Substitutions in a nanobody against a bacterial HEPN domain-containing protein

Target sequence: MSRLVEEWIAKAEGDCVTSLREYRARKSPNYDAACFHAQQCIEKYLKAVLQKHGIPFRKIHDLEILLQSCLGLFPLWQSMQDDMELLTQYAIHFRYPGESADKAEAKQAVDAMKRCRDEIRMALDADE

Starting nanobody sequence: QVQLVETGGGLVQPGGSLRLSCTASGFTFSDSSMNWVRQAPGKGLEWLSSIGKSGRVALYADSVKGRFTISRDNAKNTLYLQMNSLQPDDTAVYFCAKSDLDDDSAGLAYWGQGTQVTVSS

Modelled complex:
């Protein structure tokens, strides 16, 4: 696995940790940050896959576009479409004043992140 | 050139319903998440709802949850907002908007001209 791919994965894992920490916080949880970092985790995992397989990608935050680029290699990843749509929308909307994620929304984001992360890691580990 | 045209606004009594439409052109509609925002008289912009490309995943602001429903018809390049249980403080100009998620930035980059909704007894 190349150094660049390993760096993408390391940064994605940093976002995973941050998302979970903000969701699980007992005092002053930051549910907006939990949603944002859940999206960032998966964005970086998808970019790691594209980088590993030499597939060009744009500097974008839209997980549906990044997922579409992976479907040629992993057609069964179509099952993650709704999770990718959810995570993309959360990253946009909870960054601005006037809207804040609640605990249920943060849980949805964290659960989507965990499902998608598990699938992507299995694919990255399966490649020799 | 991206164009977004909202229709369906009007005058309605409290408790009433309206359905807004937004016709899109100048981009591949089915490749974009879409949004509704509003601006009440003398106030700033308020995001209301977004919907992903498939039409299956939608988010709502707390102020409209349970009353408003976003939907899309990708074959017709049209975004919809069904508004139920309208109240006077829903009076605003309503805009549809397209997200721009390029270059590590995010935001609502393209907007229509808006349609007026007035809720008055």
């Amino acid at each position: 696995m190349s150094r660049l791919v390993e760096e993408w994965i390391a940064k994605a894992e940093g976002d995973c940790v941050t998302s979970l920490r903000e969701y699980r916080a007992r005092k002053s949880p930051n549910y907006d940050a939990a949603c944002f970092h859940a999206q960032q985790c998966i964005e970086k995992y998808l970019k790691a896959v594209l980088q590993k397989h030499g597939i060009p990608f744009r500097k974008i935050h839209d997980l549906e576009i990044l997922l579409q680029s992976c479907l040629g290699l992993f057609p069964l990843w179509q099952s993650m479409q709704d999770d990718m749509e959810l995570l993309t929308q959360y990253a946009i909307h909870f960054r601005y004043p006037g809207e804040s994620a609640d605990k249920a929304e943060a849980k949805q984001a964290v659960d989507a992140m965990k499902r998608c992360r598990d699938e992507i890691r299995m694919a990255l580990d399966a490649d020799e | 050139q991206v164009q977004l045209v909202e229709t369906g606004g009007g005058l309605v009594q409290p408790g009433g319903s309206l359905r807004l439409s937004c016709t899109a052109s100048g981009f591949t509609f089915s490749d974009s998440s879409m949004n509704w925002v509003r601006q009440a008289p003398g106030k700033g912009l308020e995001w209301l709802s977004s919907i992903g490309k498939s039409g299956r995943v939608a988010l709502y602001a707390d102020s409209v949850k349970g009353r408003f429903t976003i939907s899309r018809d990708n074959a017709k390049n049209t975004l919809y907002l069904q508004m139920n249980s309208l109240q006077p403080d829903d009076t605003a100009v309503y805009f549809c908007a397209k997200s721009d998620l390029d270059d590590d930035s995010a935001g609502l980059a393209y907007w229509g001209q808006g349609t007026q909704v007035t809720v008055s007894s």

The site on this HEPN domain-containing protein includes Arg58 to Ile65, a helical face from Asp82 to Ile92, and the following loop through to Glu105. Numbering is sequential along each chain and follows no antibody scheme. All structures and binding outcomes here are computed predictions, and none comes from an experiment. Each mutant is made from, and compared with, the best design so far, called the incumbent.

Problem: The starting nanobody has no reliable placement on the target, so its contacts are unknown. What happens with proline in place of its Lys53 and phenylalanine in place of Val57, both in CDR2?

Solution: Predicted affinity falls, and the starting design stays. The placement is still uncertain, and neither substitution can be blamed alone.

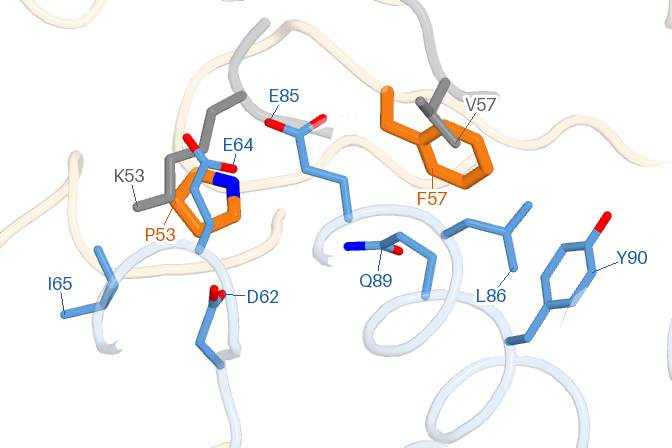
Proline for Lys53 and phenylalanine for Val57 near target Asp62, Glu85 and Leu86, with old side chains gray, new ones orange and target residues blue. Dashes in these pictures mark polar contacts in a single prediction; the description keeps to bonds found in a majority of the models.

Problem: What does glycine in place of Asp104, in the nanobody's CDR3, do?

Solution: It lowers predicted affinity and is dropped. Neither design docks convincingly, so contacts offer no explanation.

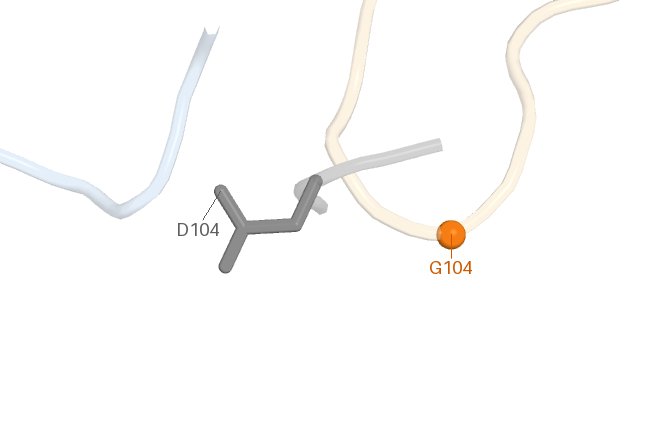
Glycine for Asp104, with the old binder laid onto the new pose.

Problem: How does the nanobody fare with histidine in place of neighboring Ser105?

Solution: Predicted affinity rises sharply, and this mutant becomes the incumbent. The nanobody now takes a defined position, yet His105 makes no consistent contact with the target. An indirect effect on the shape of CDR3 is possible.

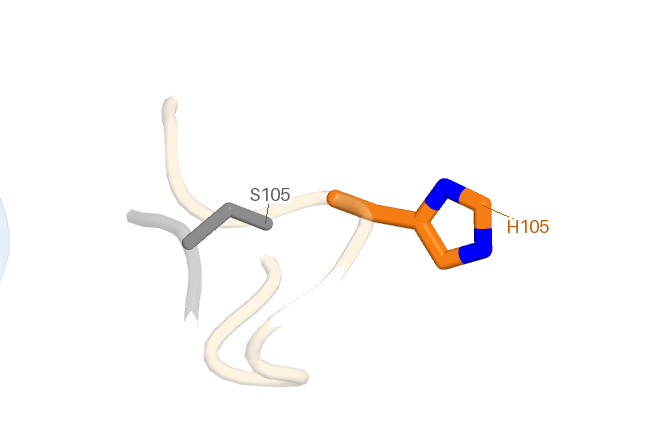
Histidine for Ser105, with the old binder laid onto the new pose.

Problem: Ala106 in CDR3 grazes target His61, Ile92 and Arg95. What comes of isoleucine in its place?

Solution: Predicted affinity falls, so alanine stays. Ile106 rests against all three residues, but binder Asp103 loses its packing and hydrogen bond with target Ile60, while also moving away from the like charge of target Glu43. The added bulk may displace the loop.

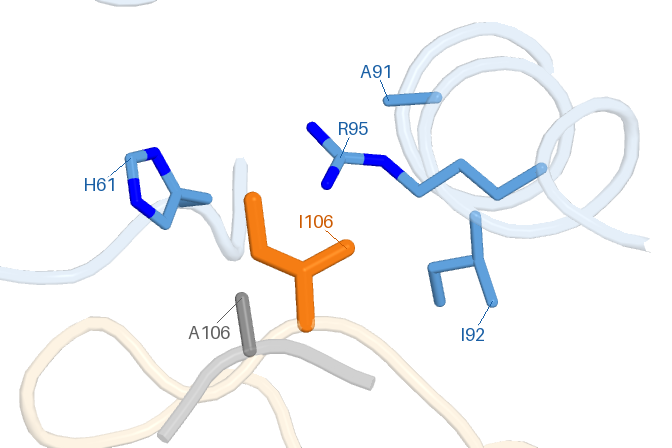
Isoleucine for Ala106 beside target His61, Ile92 and Arg95.

Problem: What about leucine in place of Ala106, facing the same residues?

Solution: Again predicted affinity falls, and the incumbent stands. Leu106 lies against target His61 and Arg95, and the backbone of binder Gly52 gains a hydrogen bond to target Gln89. However, binder Lys65 loses its salt bridge to target Asp102, and binder Asp103 its hydrogen bond to target Ile60. Those losses may outweigh the gains here.

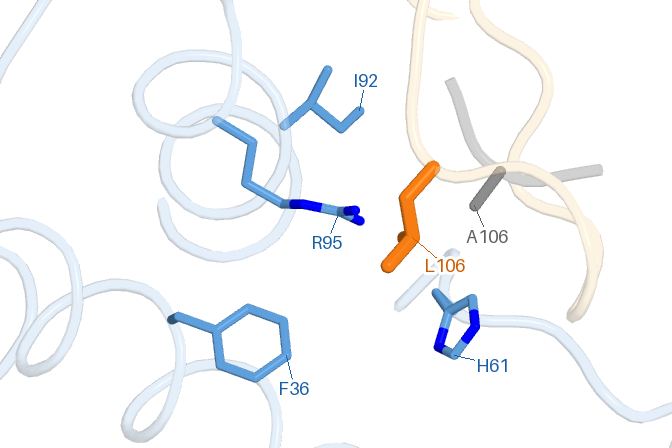
Leucine for Ala106 beside target Phe36, His61, Ile92 and Arg95.

Problem: Gly52 in CDR2 lightly contacts target Glu85 and Gln89. What follows from histidine in its place?

Solution: A large fall in predicted affinity follows, and glycine is kept. The mutant has no dependable binding position, perhaps because the ring does not fit.

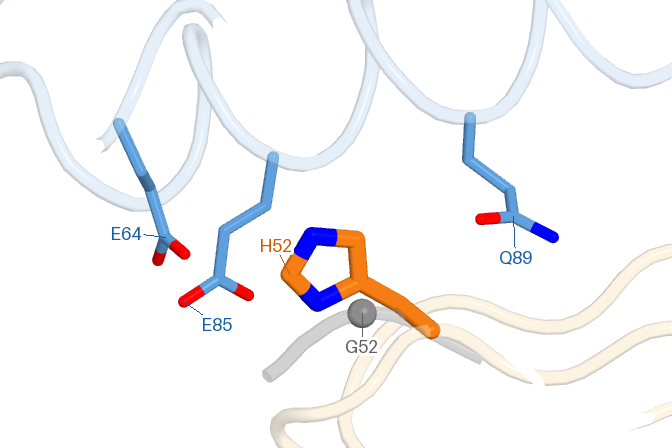
Histidine for Gly52 near target Glu64, Glu85 and Gln89.

Problem: How does lysine in place of Gly52, beside the same target glutamate, compare with the incumbent?

Solution: Predicted affinity falls steeply, and glycine again remains. Docking becomes uncertain despite the complementary charge. Both results suggest that this position needs glycine's small size or backbone freedom.

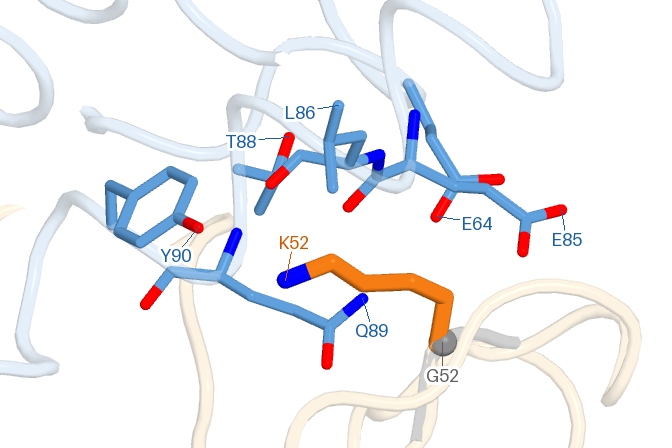
Lysine for Gly52, laid onto the earlier pose near target Glu64, Glu85 and Gln89.

Problem: In CDR2, Ser54 hydrogen-bonds to target Glu85 through backbone and side chain. Binder Val57 sits against target Asp82, Glu85 and Leu86, its backbone bonding to Gln89. What happens with proline in place of Ser54 and aspartate in place of Val57?

Solution: Predicted affinity falls a long way, and both are discarded. No clear pose remains. Proline lacks serine's hydrogen-bond donors, and aspartate brings negative charge to an acidic patch, so either could be responsible.

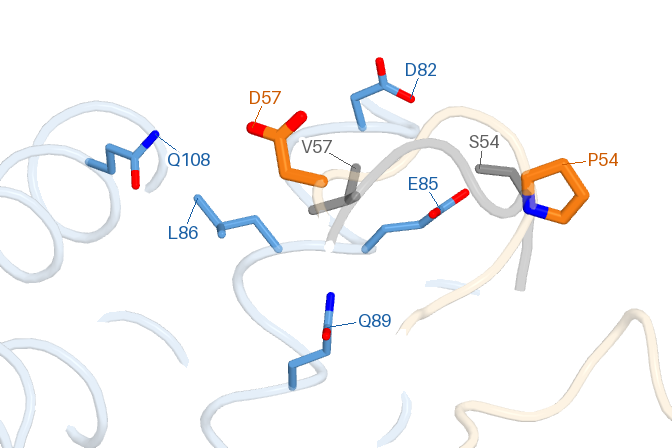
Proline for Ser54 and aspartate for Val57, laid onto the earlier pose near target Asp82, Glu85 and Leu86.

Problem: Asp100 in CDR3 only brushes target Ile92. What does threonine in its place do?

Solution: It brings a large fall in predicted affinity, so aspartate stays. The nanobody loses its defined position, which so faint a contact does not explain. Asp100 may help hold CDR3 in shape.

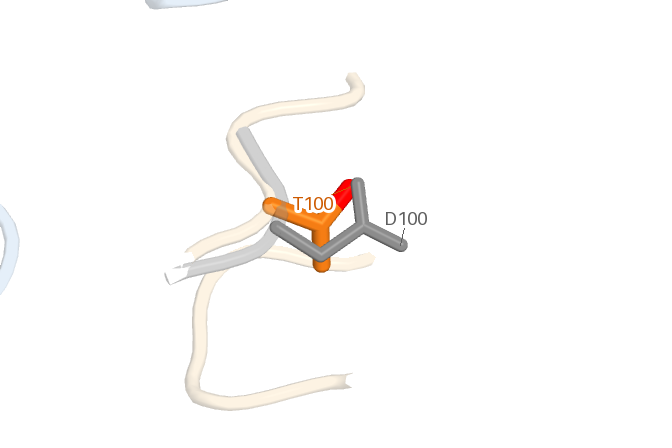
Threonine for Asp100 in the nanobody.

Problem: Ser33 in CDR1 just reaches target Gln89, and binder Ala106 still grazes target His61, Ile92 and Arg95. What results from valine in place of Ser33 together with leucine in place of Ala106?

Solution: Predicted affinity rises, and both are carried forward. Val33 lightly contacts target Thr88 and Gln89. Leu106 packs against target His61, Ile92 and Arg95, with a backbone hydrogen bond to Arg95. Meanwhile binder Leu101 loses its packing against target His61, and binder Asp103 its hold on target Ile60, so that hold appears dispensable. Since leucine alone lowers predicted affinity, valine seems to tip the balance, though it is never tried alone and its faint contacts do not show how.

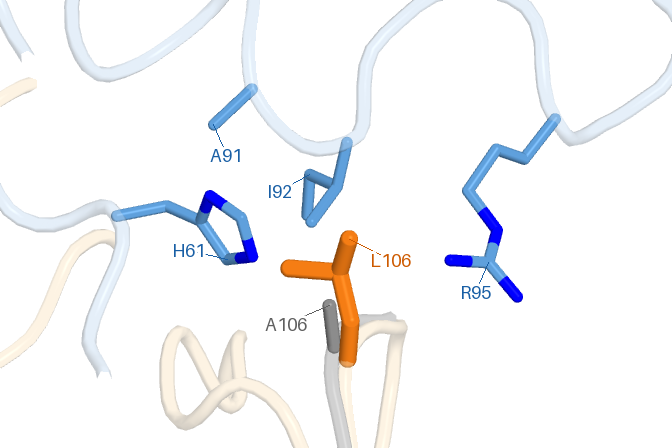
Leucine for Ala106 beside target His61, Ala91, Ile92 and Arg95.

Problem: Leu101 in CDR3 shares a backbone-to-backbone hydrogen bond with target His61 and leans on target Asp62. What is the effect of phenylalanine in its place?

Solution: Predicted affinity rises, giving a new incumbent. Phe101 keeps the backbone bond and nestles against target His61, Asp62, Thr88, Ala91 and Ile92. The broad ring probably fills the space between loop and helix more fully.

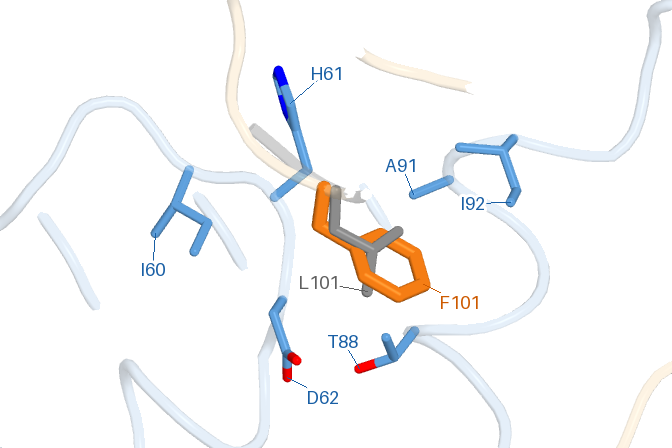
Phenylalanine for Leu101 among target His61, Asp62, Thr88, Ala91 and Ile92.

Problem: Leu59 in CDR2 rests on target Gln89 and Tyr90. What happens with tryptophan in its place?

Solution: Predicted affinity falls sharply, and leucine is retained. The mutant cannot be placed reliably, possibly because the indole is too large for this spot on the helix.

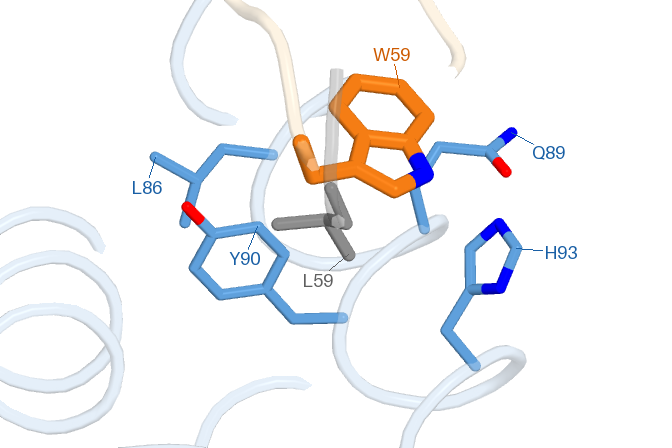
Tryptophan for Leu59 near target Leu86, Gln89, Tyr90 and His93.

Problem: Ser50 in CDR2 hydrogen-bonds to target Gln89. How does asparagine fare in its place?

Solution: The fall in predicted affinity is large, and serine stays. No convincing pose survives. Asparagine can also form hydrogen bonds, but its extra length may crowd the glutamine.

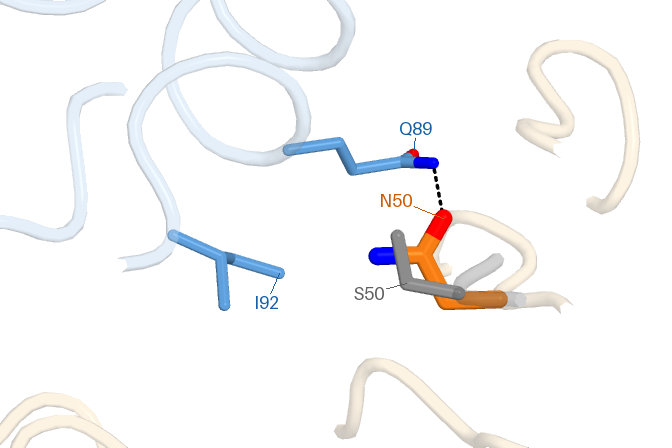
Asparagine for Ser50 near target Gln89 and Ile92.

Problem: Leu108 in CDR3 lies against target Tyr96. What does glycine in its place do?

Solution: Predicted affinity falls greatly, leaving the incumbent unchanged. Gly108 makes no lasting contact, and binder Leu45, Phe101 and Leu106 lose their packing with target Tyr96, Ala91 and Ile92, respectively. Binder Glu46 also nears the like charge of target Glu99. Leu108 seems to brace this side of the interface.

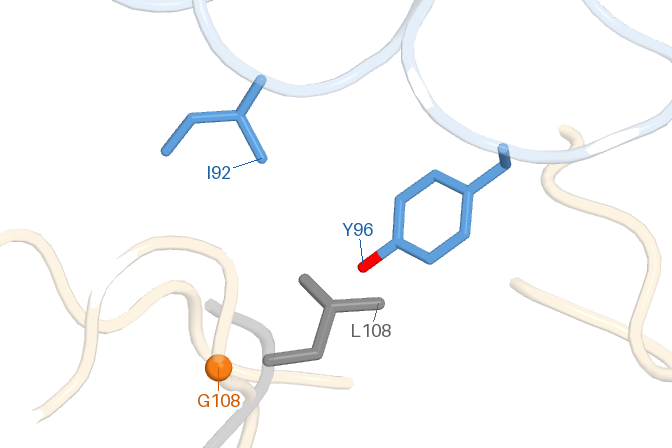
Glycine for Leu108 near target Ile92 and Tyr96.

Problem: Ser32 in CDR1 has no regular target contact, while binder Val57 packs against target Glu85 and Leu86 and bonds through its backbone to Gln89. What happens with alanine in place of both Ser32 and Val57?

Solution: Predicted affinity is about level, and the incumbent is kept. Ala32 likewise has no regular contact, Ala57 preserves valine's contacts, and the backbone of binder Lys53 gains a hydrogen bond to target Glu85. A small nonpolar side chain appears sufficient at position 57.

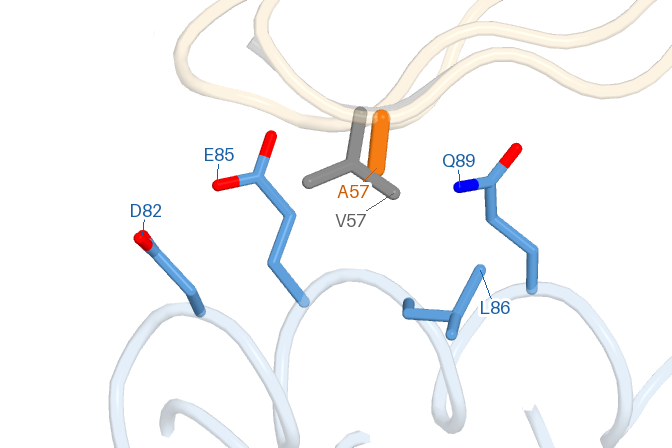
Alanine for Val57 beside target Asp82, Glu85, Leu86 and Gln89.

Problem: Gly107 in CDR3 skims target Ile92 and Arg95. What follows from alanine in its place?

Solution: Predicted affinity falls steeply, so glycine remains. Ala107 holds no stable contact, binder Leu45 and Leu106 stop packing against target Tyr96 and Ile92, respectively, and binder Glu46 approaches target Glu99. The loop may need a conformation that glycine adopts more easily.

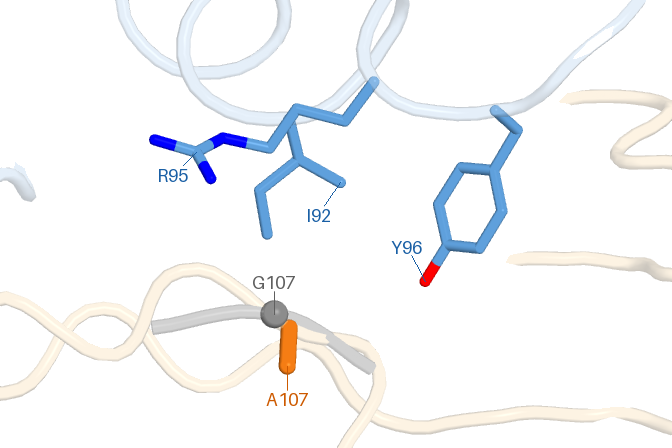
Alanine for Gly107 near target Ile92, Arg95 and Tyr96.

The best design overall carries Val33, Phe101, His105 and Leu106. Its predicted affinity is far above that of the start, and its interface is modelled with moderate confidence.

Final sequence: QVQLVETGGGLVQPGGSLRLSCTASGFTFSDSVMNWVRQAPGKGLEWLSSIGKSGRVALYADSVKGRFTISRDNAKNTLYLQMNSLQPDDTAVYFCAKSDFDDDHLGLAYWGQGTQVTVSS

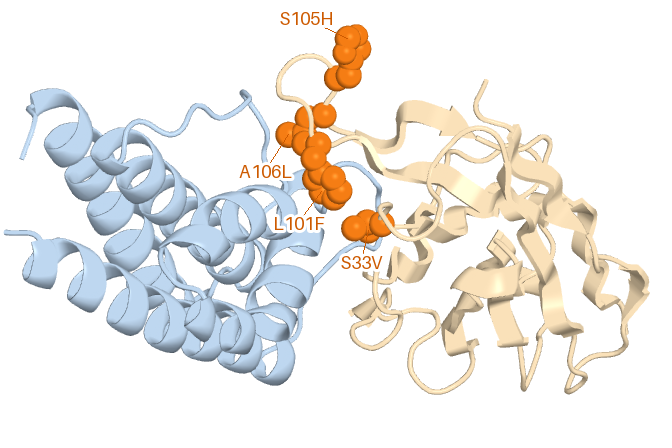
The final complex, with the target pale blue, the nanobody pale orange and side chains that differ from the start as orange spheres.

Against this target, the predictions favor hydrophobic packing from CDR3: an aromatic ring at binder position 101 and leucine at 106, paired with Val33, against target His61 and Ile92, and Leu108 with framework Leu45 against target Tyr96. The backbones of binder Phe101 and Asp103 bond to those of target His61 and Lys59. Binder His105 and Asp100 are favored despite little or no direct contact.

Along the helix, the predictions favor serines at binder positions 50 and 54 for hydrogen bonds to target Gln89 and Glu85, a small nonpolar residue at binder position 57, and leucine at 59. Modelled salt bridges join binder Lys53 to target Asp62, binder Arg56 to target Asp82, binder Lys65 to target Asp102 and Glu105, and binder Asp102 to target Arg58. In the binder, the predictions disfavor replacing Gly52 or Gly107, enlarging Ser50 or Leu59, stripping the side chain from Leu108, and combining proline at 54 with aspartate at 57.